Engineer: The target is a type II toxin-antitoxin system PemK/MazF family toxin from the Patescibacteria group.

Target sequence: MKTAQEIGQLFVNWTKKKLRHHLKEDIILKNEIAELFYREGQIWWTALGKNIGFEMDGKKEEFHRPVLILKKYNEHMCFVLPLTTQVKDQKVWYQVGVSGSDKKRAVNITQGRAISTRRLLRKDSVVEQEELQNVKDAFVKQFI

Starting antibody Fv, numbered sequentially along each chain: VH: EVQLVESGGGLVQPGGSLRLSCAASGYTVSLAIINWVRQAPGKGLEWMGWIFTGSDFAIYADSVKGRFTFSLDTSKSTAYLQMNSLRAEDTAVYYCARSLRGNLFDYWGQGTLVTVSS VL: DIQMTQSPSSLSASVGDRVTITCKASQNIYSDVAWYQQKPGKAPKALIYSSKYLQSGVPYRFSGSGSGTDFTLTISSLQPEDFATYYCQQQNASSDTFGQGTKVEIK

Predicted complex (target, then binder):
């Protein structure tokens, strides 16, 4: 179990990374990806960060985690569901097939959040359209 | 001016090992993905995988998985490709290429030749 | 895995010709295609991304089109510097696979 001081350091480390994402420090990303082309059903590596309590975190020093794009609002904002490799309760986890892999991915339908597209780092894969609709249906049922 | 420069290619015997370097300049290397692409003589481009920020965030093509390892040294702005258990079919020019978030490979190195021959 | 199949494998053309190269994906990849040009002894150079958008500095005689599984690179009036090998690349999945290439040769 981490001490309060160790946890505090993780938040400090994330704050430094968060600032980089906010500012798009790399001129290439600011100049060349300002008009990002992304869509619903894609899975993206994302700077999810260090969060609170049972909220899902990004992994390792960079706080990265794959997320499913559930809804595209515009070029700046989207709604996402985080992914995991662990499935314990079918109520909160939904398994989907993705293109380019024979493995299923687990999506947490209870931890959706709106995020800035500045958090999106790299496309990972795409959920098949029929399975995407099934995830949307499961999300709506659980969310409301 | 973004620039990528590969080095470390050469002649190696089957079963041998070789480490390639990809020195990057003109941007912060930890903020973009480095891809490795090879091209056998007279053949097309073969994507080998990519690395972002460290070995825990690397993806490998099936053809090289388990034999090749990507790493990144941000203090030296250099990506590395460690190749083990080399085979004749690994003979190729090896490129590193940077990709944007939309997976476009916008800057490439000049390539370095690896020849695996007995 | 997503396979990208280019056709033709090679073609011969004269300066001024309209050249069309096609690329077919093994599954729907929406508009997630890039095109690259490679001259002998050189690294590839990006031409087109997201099926139809021209990379900065690329002449307007190059254009791309298509969505779903069928994609096309067109050179409207072939120039001497356009004799090269062209590759499509899927940008859909994490495996960024290339087509086998199309060599454009002088007739």
């Amino acid at each position: 179990m981490k001490t309060a001081q160790e946890i505090g350091q993780l938040f400090v480390n994330w704050t430094k990374k968060k600032l980089r994402h906010h500012l798009k420090e790399d001129i290439i990303l600011k100049n060349e990806i300002a008009e990002l082309f992304y869509r619903e059903g894609q899975i993206w590596w994302t700077a999810l960060g260090k969060n609170i309590g049972f909220e899902m975190d990004g992994k390792k020093e960079e706080f990265h985690r794959p997320v499913l794009i559930l809804k595209k609002y515009n070029e700046h904002m989207c709604f996402v569901l985080p992914l995991t490799t662990q499935v314990k309760d079918q109520k909160v986890w939904y398994q989907v097939g993705v293109s380019g892999s024979d493995k299923k991915r687990a999506v947490n339908i209870t931890q959706g959040r709106a995020i800035s597209t500045r958090r999106l780092l790299r496309k990972d894969s795409v959920v098949e359209q029929e399975e995407l609709q099934n995830v949307k249906d499961a999300f709506v049922k659980q969310f409301i | 001016e973004v620039q990528l420069v590969e080095s470390g290619g050469g002649l190696v015997q089957p079963g041998g090992s070789l480490r390639l370097s990809c020195a990057a300049s003109g941007y912060t290397v930890s903020l973009a993905i480095i891809n490795w692409v090879r091209q056998a003589p007279g053949k097309g481009l073969e994507w080998m995988g990519w690395i972002f920020t460290g070995s825990d965030f690397a993806i490998y093509a099936d053809s090289v998985k388990g034999r090749f390892t990507f790493s990144l040294d941000t203090s030296k702005s250099t990506a590395y490709l460690q190749m083990n258990s080399l085979r004749a079919e690994d003979t190729a020019v090896y490129y590193c290429a940077r990709s944007l978030r939309g997976n476009l490979f916008d800057y490439w190195g000049q390539g370095t030749l690896v020849t695996v021959s007995s | 895995d997503i396979q990208m199949t280019q056709s033709p494998s090679s073609l011969s053309a004269s300066v001024g010709d309209r050249v069309t190269i096609t690329c077919k994906a093994s599954q729907n990849i929406y508009s997630d295609v890039a095109w690259y040009q490679q001259k002998p002894g050189k690294a590839p150079k990006a031409l087109i991304y997201s099926s139809k958008y021209l990379q900065s500095g690329v002449p307007y005689r190059f254009s791309g089109s298509g969505s779903g599984t069928d994609f096309t690179l067109t050179i409207s009036s072939l120039q001497p510097e356009d004799f090269a090998t062209y590759y499509c690349q899927q940008q859909n999945a994490s495996s960024d696979t290339f087509g086998q290439g199309t060599k454009v040769e002088i007739k």

Analyst: All structures and binding outcomes here are computed predictions, not measurements.

Engineer: What does heavy I33Y+D56L do?

Analyst: Heavy I33 rests against target R122, and heavy D56 forms a salt bridge with target K60. The variant scores below the starting design, our reference. It has no reliable pose; a lost charge pair or tyrosine's bulk could be responsible.

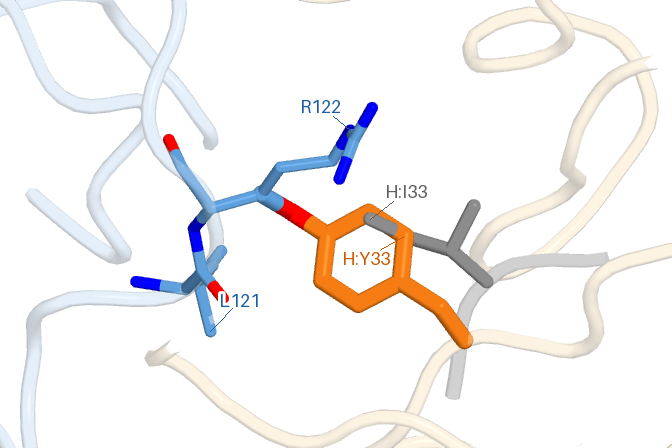
Heavy I33Y near target L121 and R122, with old side chains gray, new ones orange and target residues blue. In every panel, a dashed line is a polar contact in that particular model; the description keeps to bonds found in a majority of the models.

Engineer: And heavy F52Y+D56G?

Analyst: Heavy F52 contacts target H64, while D56 pairs with target K60. Predicted binding is reduced, and the pose is uncertain. Both variants so far remove the aspartate, hinting that its charge matters.

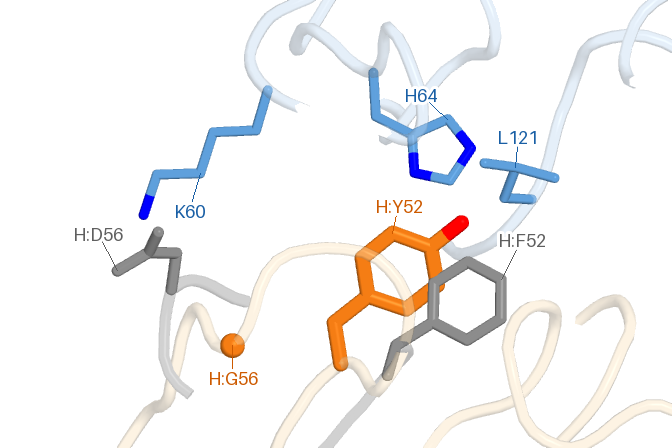
Heavy F52Y+D56G with target K60, H64 and L121.

Engineer: How about heavy L31M + light Y49R?

Analyst: Heavy L31 grazes target D26, and light Y49 lies against target F37. Predicted binding is essentially unchanged, so the reference stays. The methionine reaches target D26, I28, H64 and L121, and the arginine pairs with target E35. These gains may just offset the lost aromatic contact.

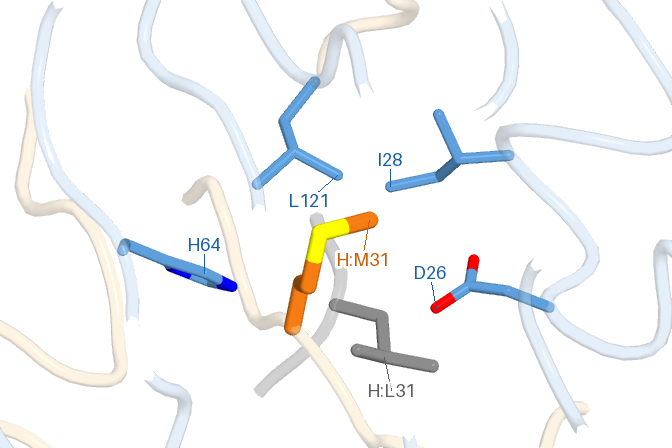
Heavy L31M with target D26, I28, H64 and L121, the old binder overlaid on the new pose.

Engineer: What about heavy S99D + light Y30E?

Analyst: Heavy S99 brushes target R122, and light Y30 leans on target R39. The calculation strongly disfavors the pair. No dependable pose emerges to explain why, but placing acids near arginines is evidently not enough.

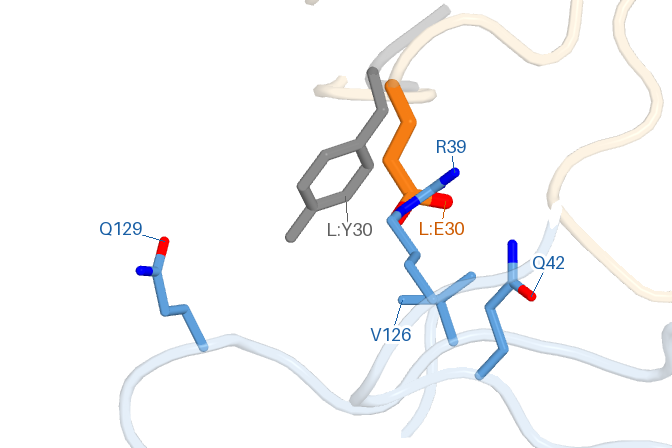
Light Y30E overlaid on the reference pose, with target R39, Q42, V126 and Q129.

Engineer: What happens with light Q91D+N92V?

Analyst: In CDR-L3, Q91 makes a backbone hydrogen bond to target K123, and N92 hydrogen-bonds to target S99. Predicted binding is improved, making this the reference. D91 keeps the backbone bond and adds a salt bridge to K123, while V92 only skims target R39, K123 and V126. The new charge pair is the likelier cause, though neither mutation appears alone.

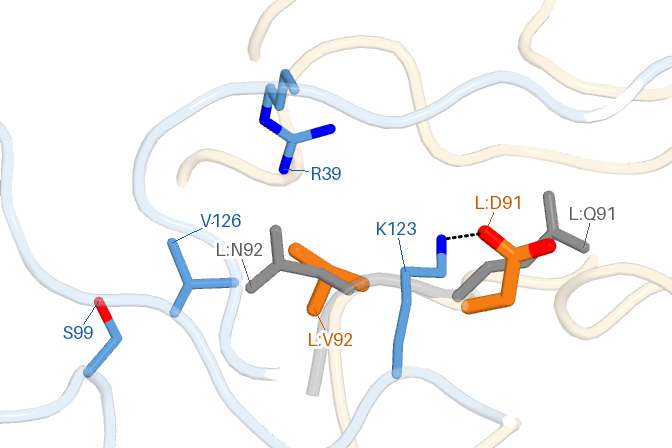
Light Q91D+N92V with target R39, S99, K123 and V126.

Engineer: And light S50F+Y53N?

Analyst: Both CDR-L2 residues touch target F37. The variant scores above the reference and replaces it. Both new side chains still meet F37, and elsewhere heavy L100 gains contact with target L29. Moving the aromatic ring to position 50 may cover the target's phenylalanine better.

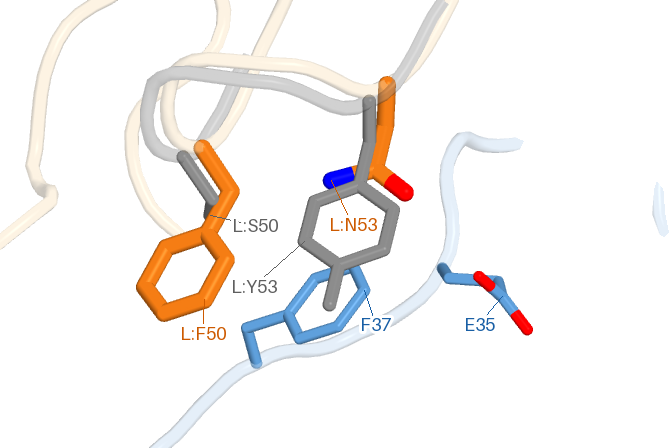
Light S50F+Y53N with target E35 and F37.

Engineer: What about heavy G54L + light F50W?

Analyst: Heavy G54 hardly reaches target E61, and light F50 sits against target F37. Predicted binding is sharply reduced. The tryptophan keeps F37 and the leucine grazes target E62, but the pose shifts. Heavy R101 gains a bond to target T117's backbone, while heavy L31, D56 and L100 lose target R20, K60 and L29, respectively. Added bulk at either site may displace the antibody.

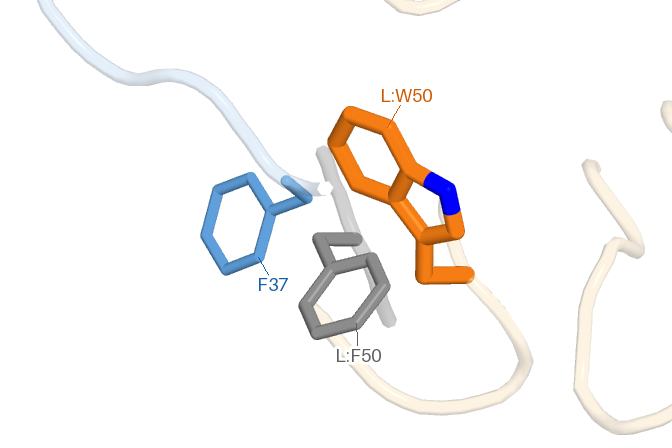
Light F50W with target F37.

Engineer: How does heavy L31A + light V92D fare?

Analyst: Heavy L31 now contacts target R20 and K24; light V92 lightly touches target R39, K123 and V126. This scores far below the reference, with no trustworthy pose. Alanine may be too short to pack as leucine and methionine do, or another acid may clash with neighboring light D91.

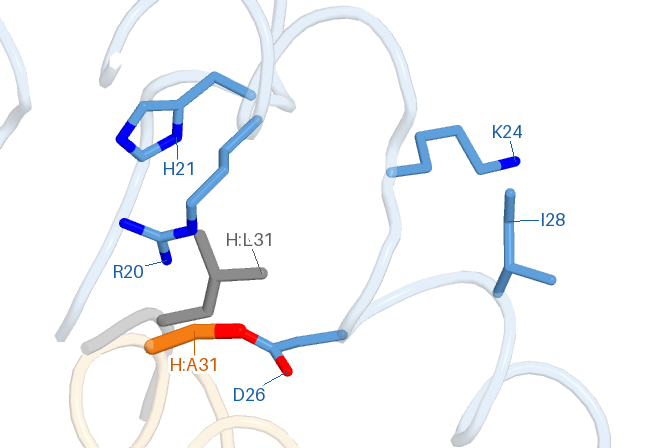
Heavy L31A with target R20, H21, K24, D26 and I28.

Engineer: And heavy R98W+R101D?

Analyst: In CDR-H3, R98 grazes target I33, while R101 lies along target I33 and L36 and pairs with E25. The pair is heavily disfavored by the calculation. The pose is unresolved, but aspartate would plausibly lose the long chain's packing and repel E25. The tryptophan may contribute too.

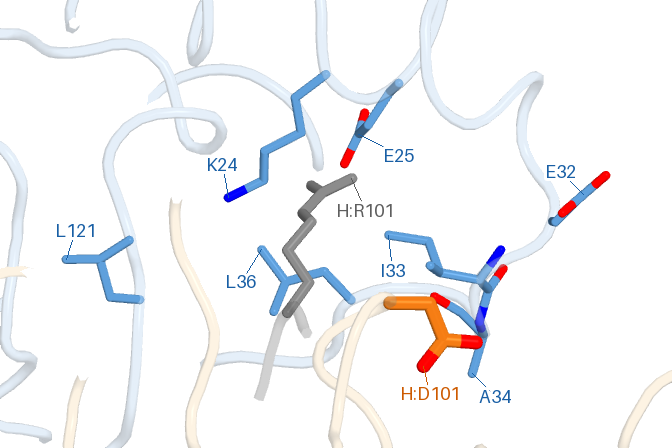
Heavy R101D overlaid on the reference pose, with target K24, E25, I33, L36 and L121.

Engineer: What of heavy D56G + light S94I?

Analyst: Heavy D56 pairs with target K60. Light S94 nestles against target D124, with backbone hydrogen bonds to it and to R122. Predicted binding drops steeply, leaving no convincing pose. Besides the lost salt bridge, branched isoleucine may crowd this close approach to the target's strand.

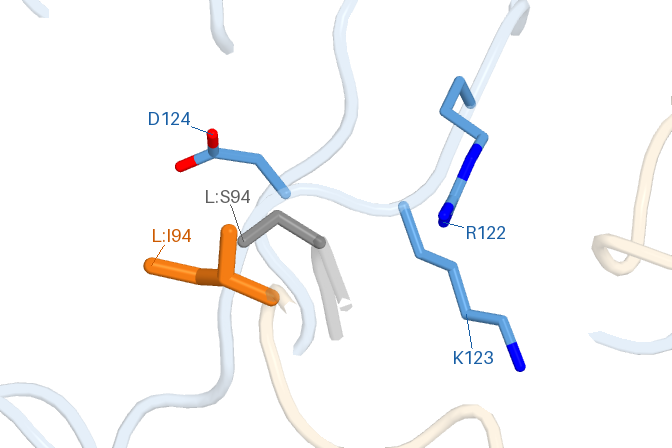
Light S94I overlaid on the reference pose, with target R122, K123 and D124.

Engineer: What does heavy F52Y+L100V give?

Analyst: Heavy F52 now touches target W45, H64, L121 and R122, and heavy L100 touches target L29 and I33. The calculation favors this variant, which becomes the reference. Y52 retains only L121, while V100 keeps both partners. Heavy F57 gains target L121, and heavy R101 trades packing on target E25 and I33 for W44 and L120, though heavy N103 loses a bond to R122. The smaller valine may let the loop settle differently. Tyrosine's acceptance here also points to D56G behind the earlier F52Y+D56G loss.

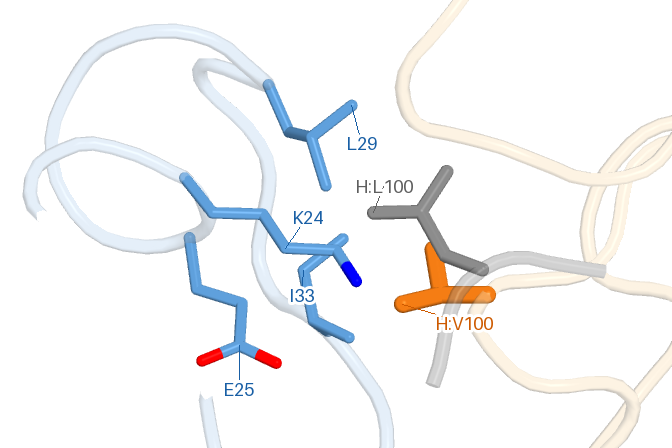
Heavy L100V with target K24, E25, L29 and I33.

Engineer: And light Y30D+D91N?

Analyst: Light Y30 covers target R39 and V126, and light D91 pairs with target K123. The variant scores far below the reference. D30 gains a salt bridge to R39 but loses V126; N91 keeps the backbone bond but loses the salt bridge. The new charge pair apparently cannot replace both the ring and the old pair.

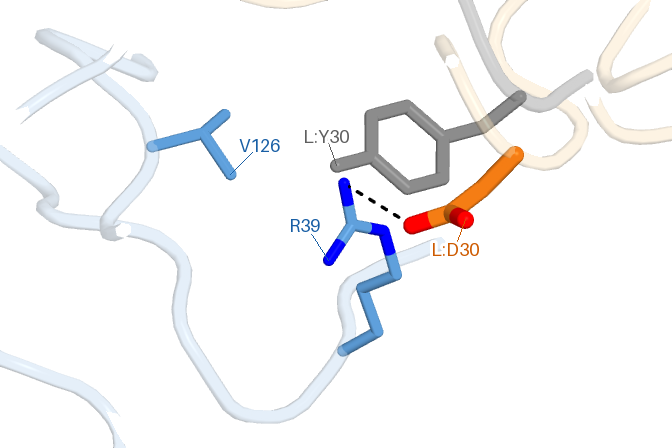
Light Y30D with target R39 and V126.

Engineer: How about heavy R101K + light Y30H?

Analyst: Heavy R101 pairs with target E25, bonds to T117's backbone and contacts L36, W44, L120 and L121. Light Y30 spans target R39 and V126. Predicted binding is greatly reduced. Lysine keeps E25, T117 and L36 but loses the other three, and histidine misses V126. This suggests that arginine's broad, flat tip and tyrosine's reach matter beyond charge or aromaticity.

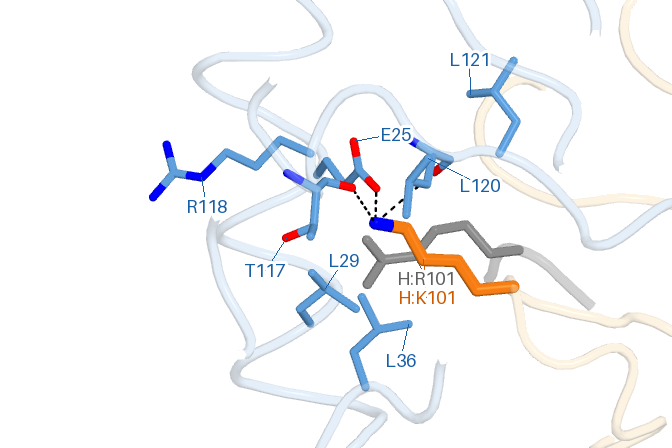
Heavy R101K with target E25, L36, T117, L120 and L121.

Engineer: And heavy Y52L+R98V?

Analyst: Heavy Y52 rests on target L121, and heavy R98 skims target L29 and I33. The calculation disfavors the pair. L52 moves to target W45 and H64, and V98 has no lasting contact. New contacts form around target E32 and I33, but heavy L31 loses target R20 and I28, and heavy T53 loses E62. Either mutation may reposition the heavy loops.

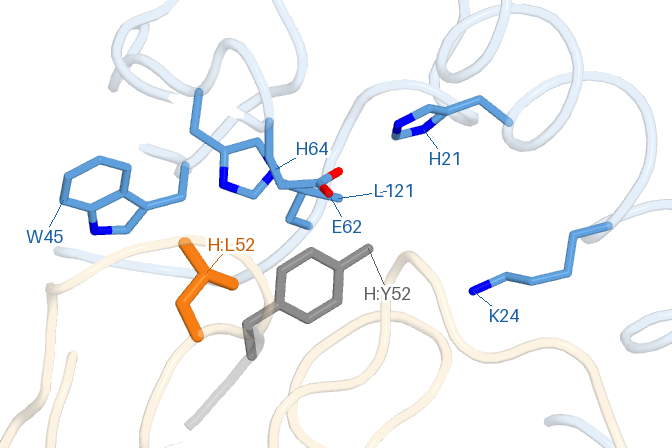
Heavy Y52L with target W45, H64 and L121.

Engineer: Which design comes out best?

Analyst: The one with heavy F52Y+L100V and light S50F+Y53N+Q91D+N92V. It scores far above the start, with a confidently predicted interface.

Final sequence: VH: EVQLVESGGGLVQPGGSLRLSCAASGYTVSLAIINWVRQAPGKGLEWMGWIYTGSDFAIYADSVKGRFTFSLDTSKSTAYLQMNSLRAEDTAVYYCARSVRGNLFDYWGQGTLVTVSS VL: DIQMTQSPSSLSASVGDRVTITCKASQNIYSDVAWYQQKPGKAPKALIYFSKNLQSGVPYRFSGSGSGTDFTLTISSLQPEDFATYYCQQDVASSDTFGQGTKVEIK

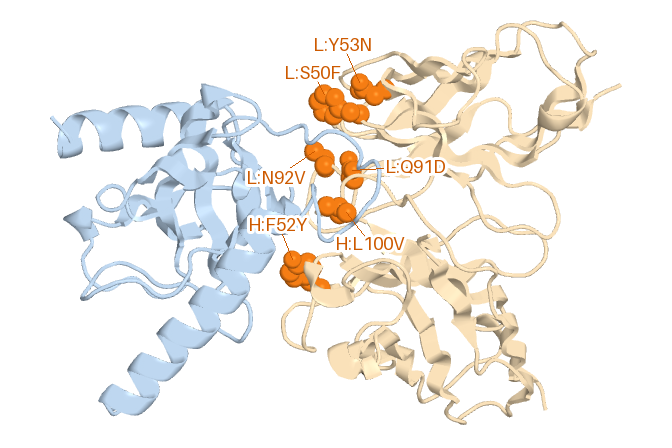
The final complex, with the target pale blue, the binder pale orange and side chains that differ from the start as orange spheres.

Engineer: What does this target want from a binder?

Analyst: The predictions favor well-placed acids facing its basic residues: light D32 at target R39 and K123, light D91 at K123, light D96 at R122 and heavy D56 at K60. Small light S94 accompanies backbone bonding to target R122 and D124.

They also favor fitted packing: light Y49 and F50 on target F37, light Y30 across R39 and V126, heavy Y52 and F57 around L121, and aliphatic heavy L31 and V100 on I28, L29 and I33. Heavy R101 supplies both charge and packing, from target E25 to W44 and L120.

They argue against replacing heavy D56, heavy R101 or light Y30, neutralizing light D91, enlarging light F50 or S94, and adding acids indiscriminately. Because the mutations come in pairs, each single-position lesson remains an inference.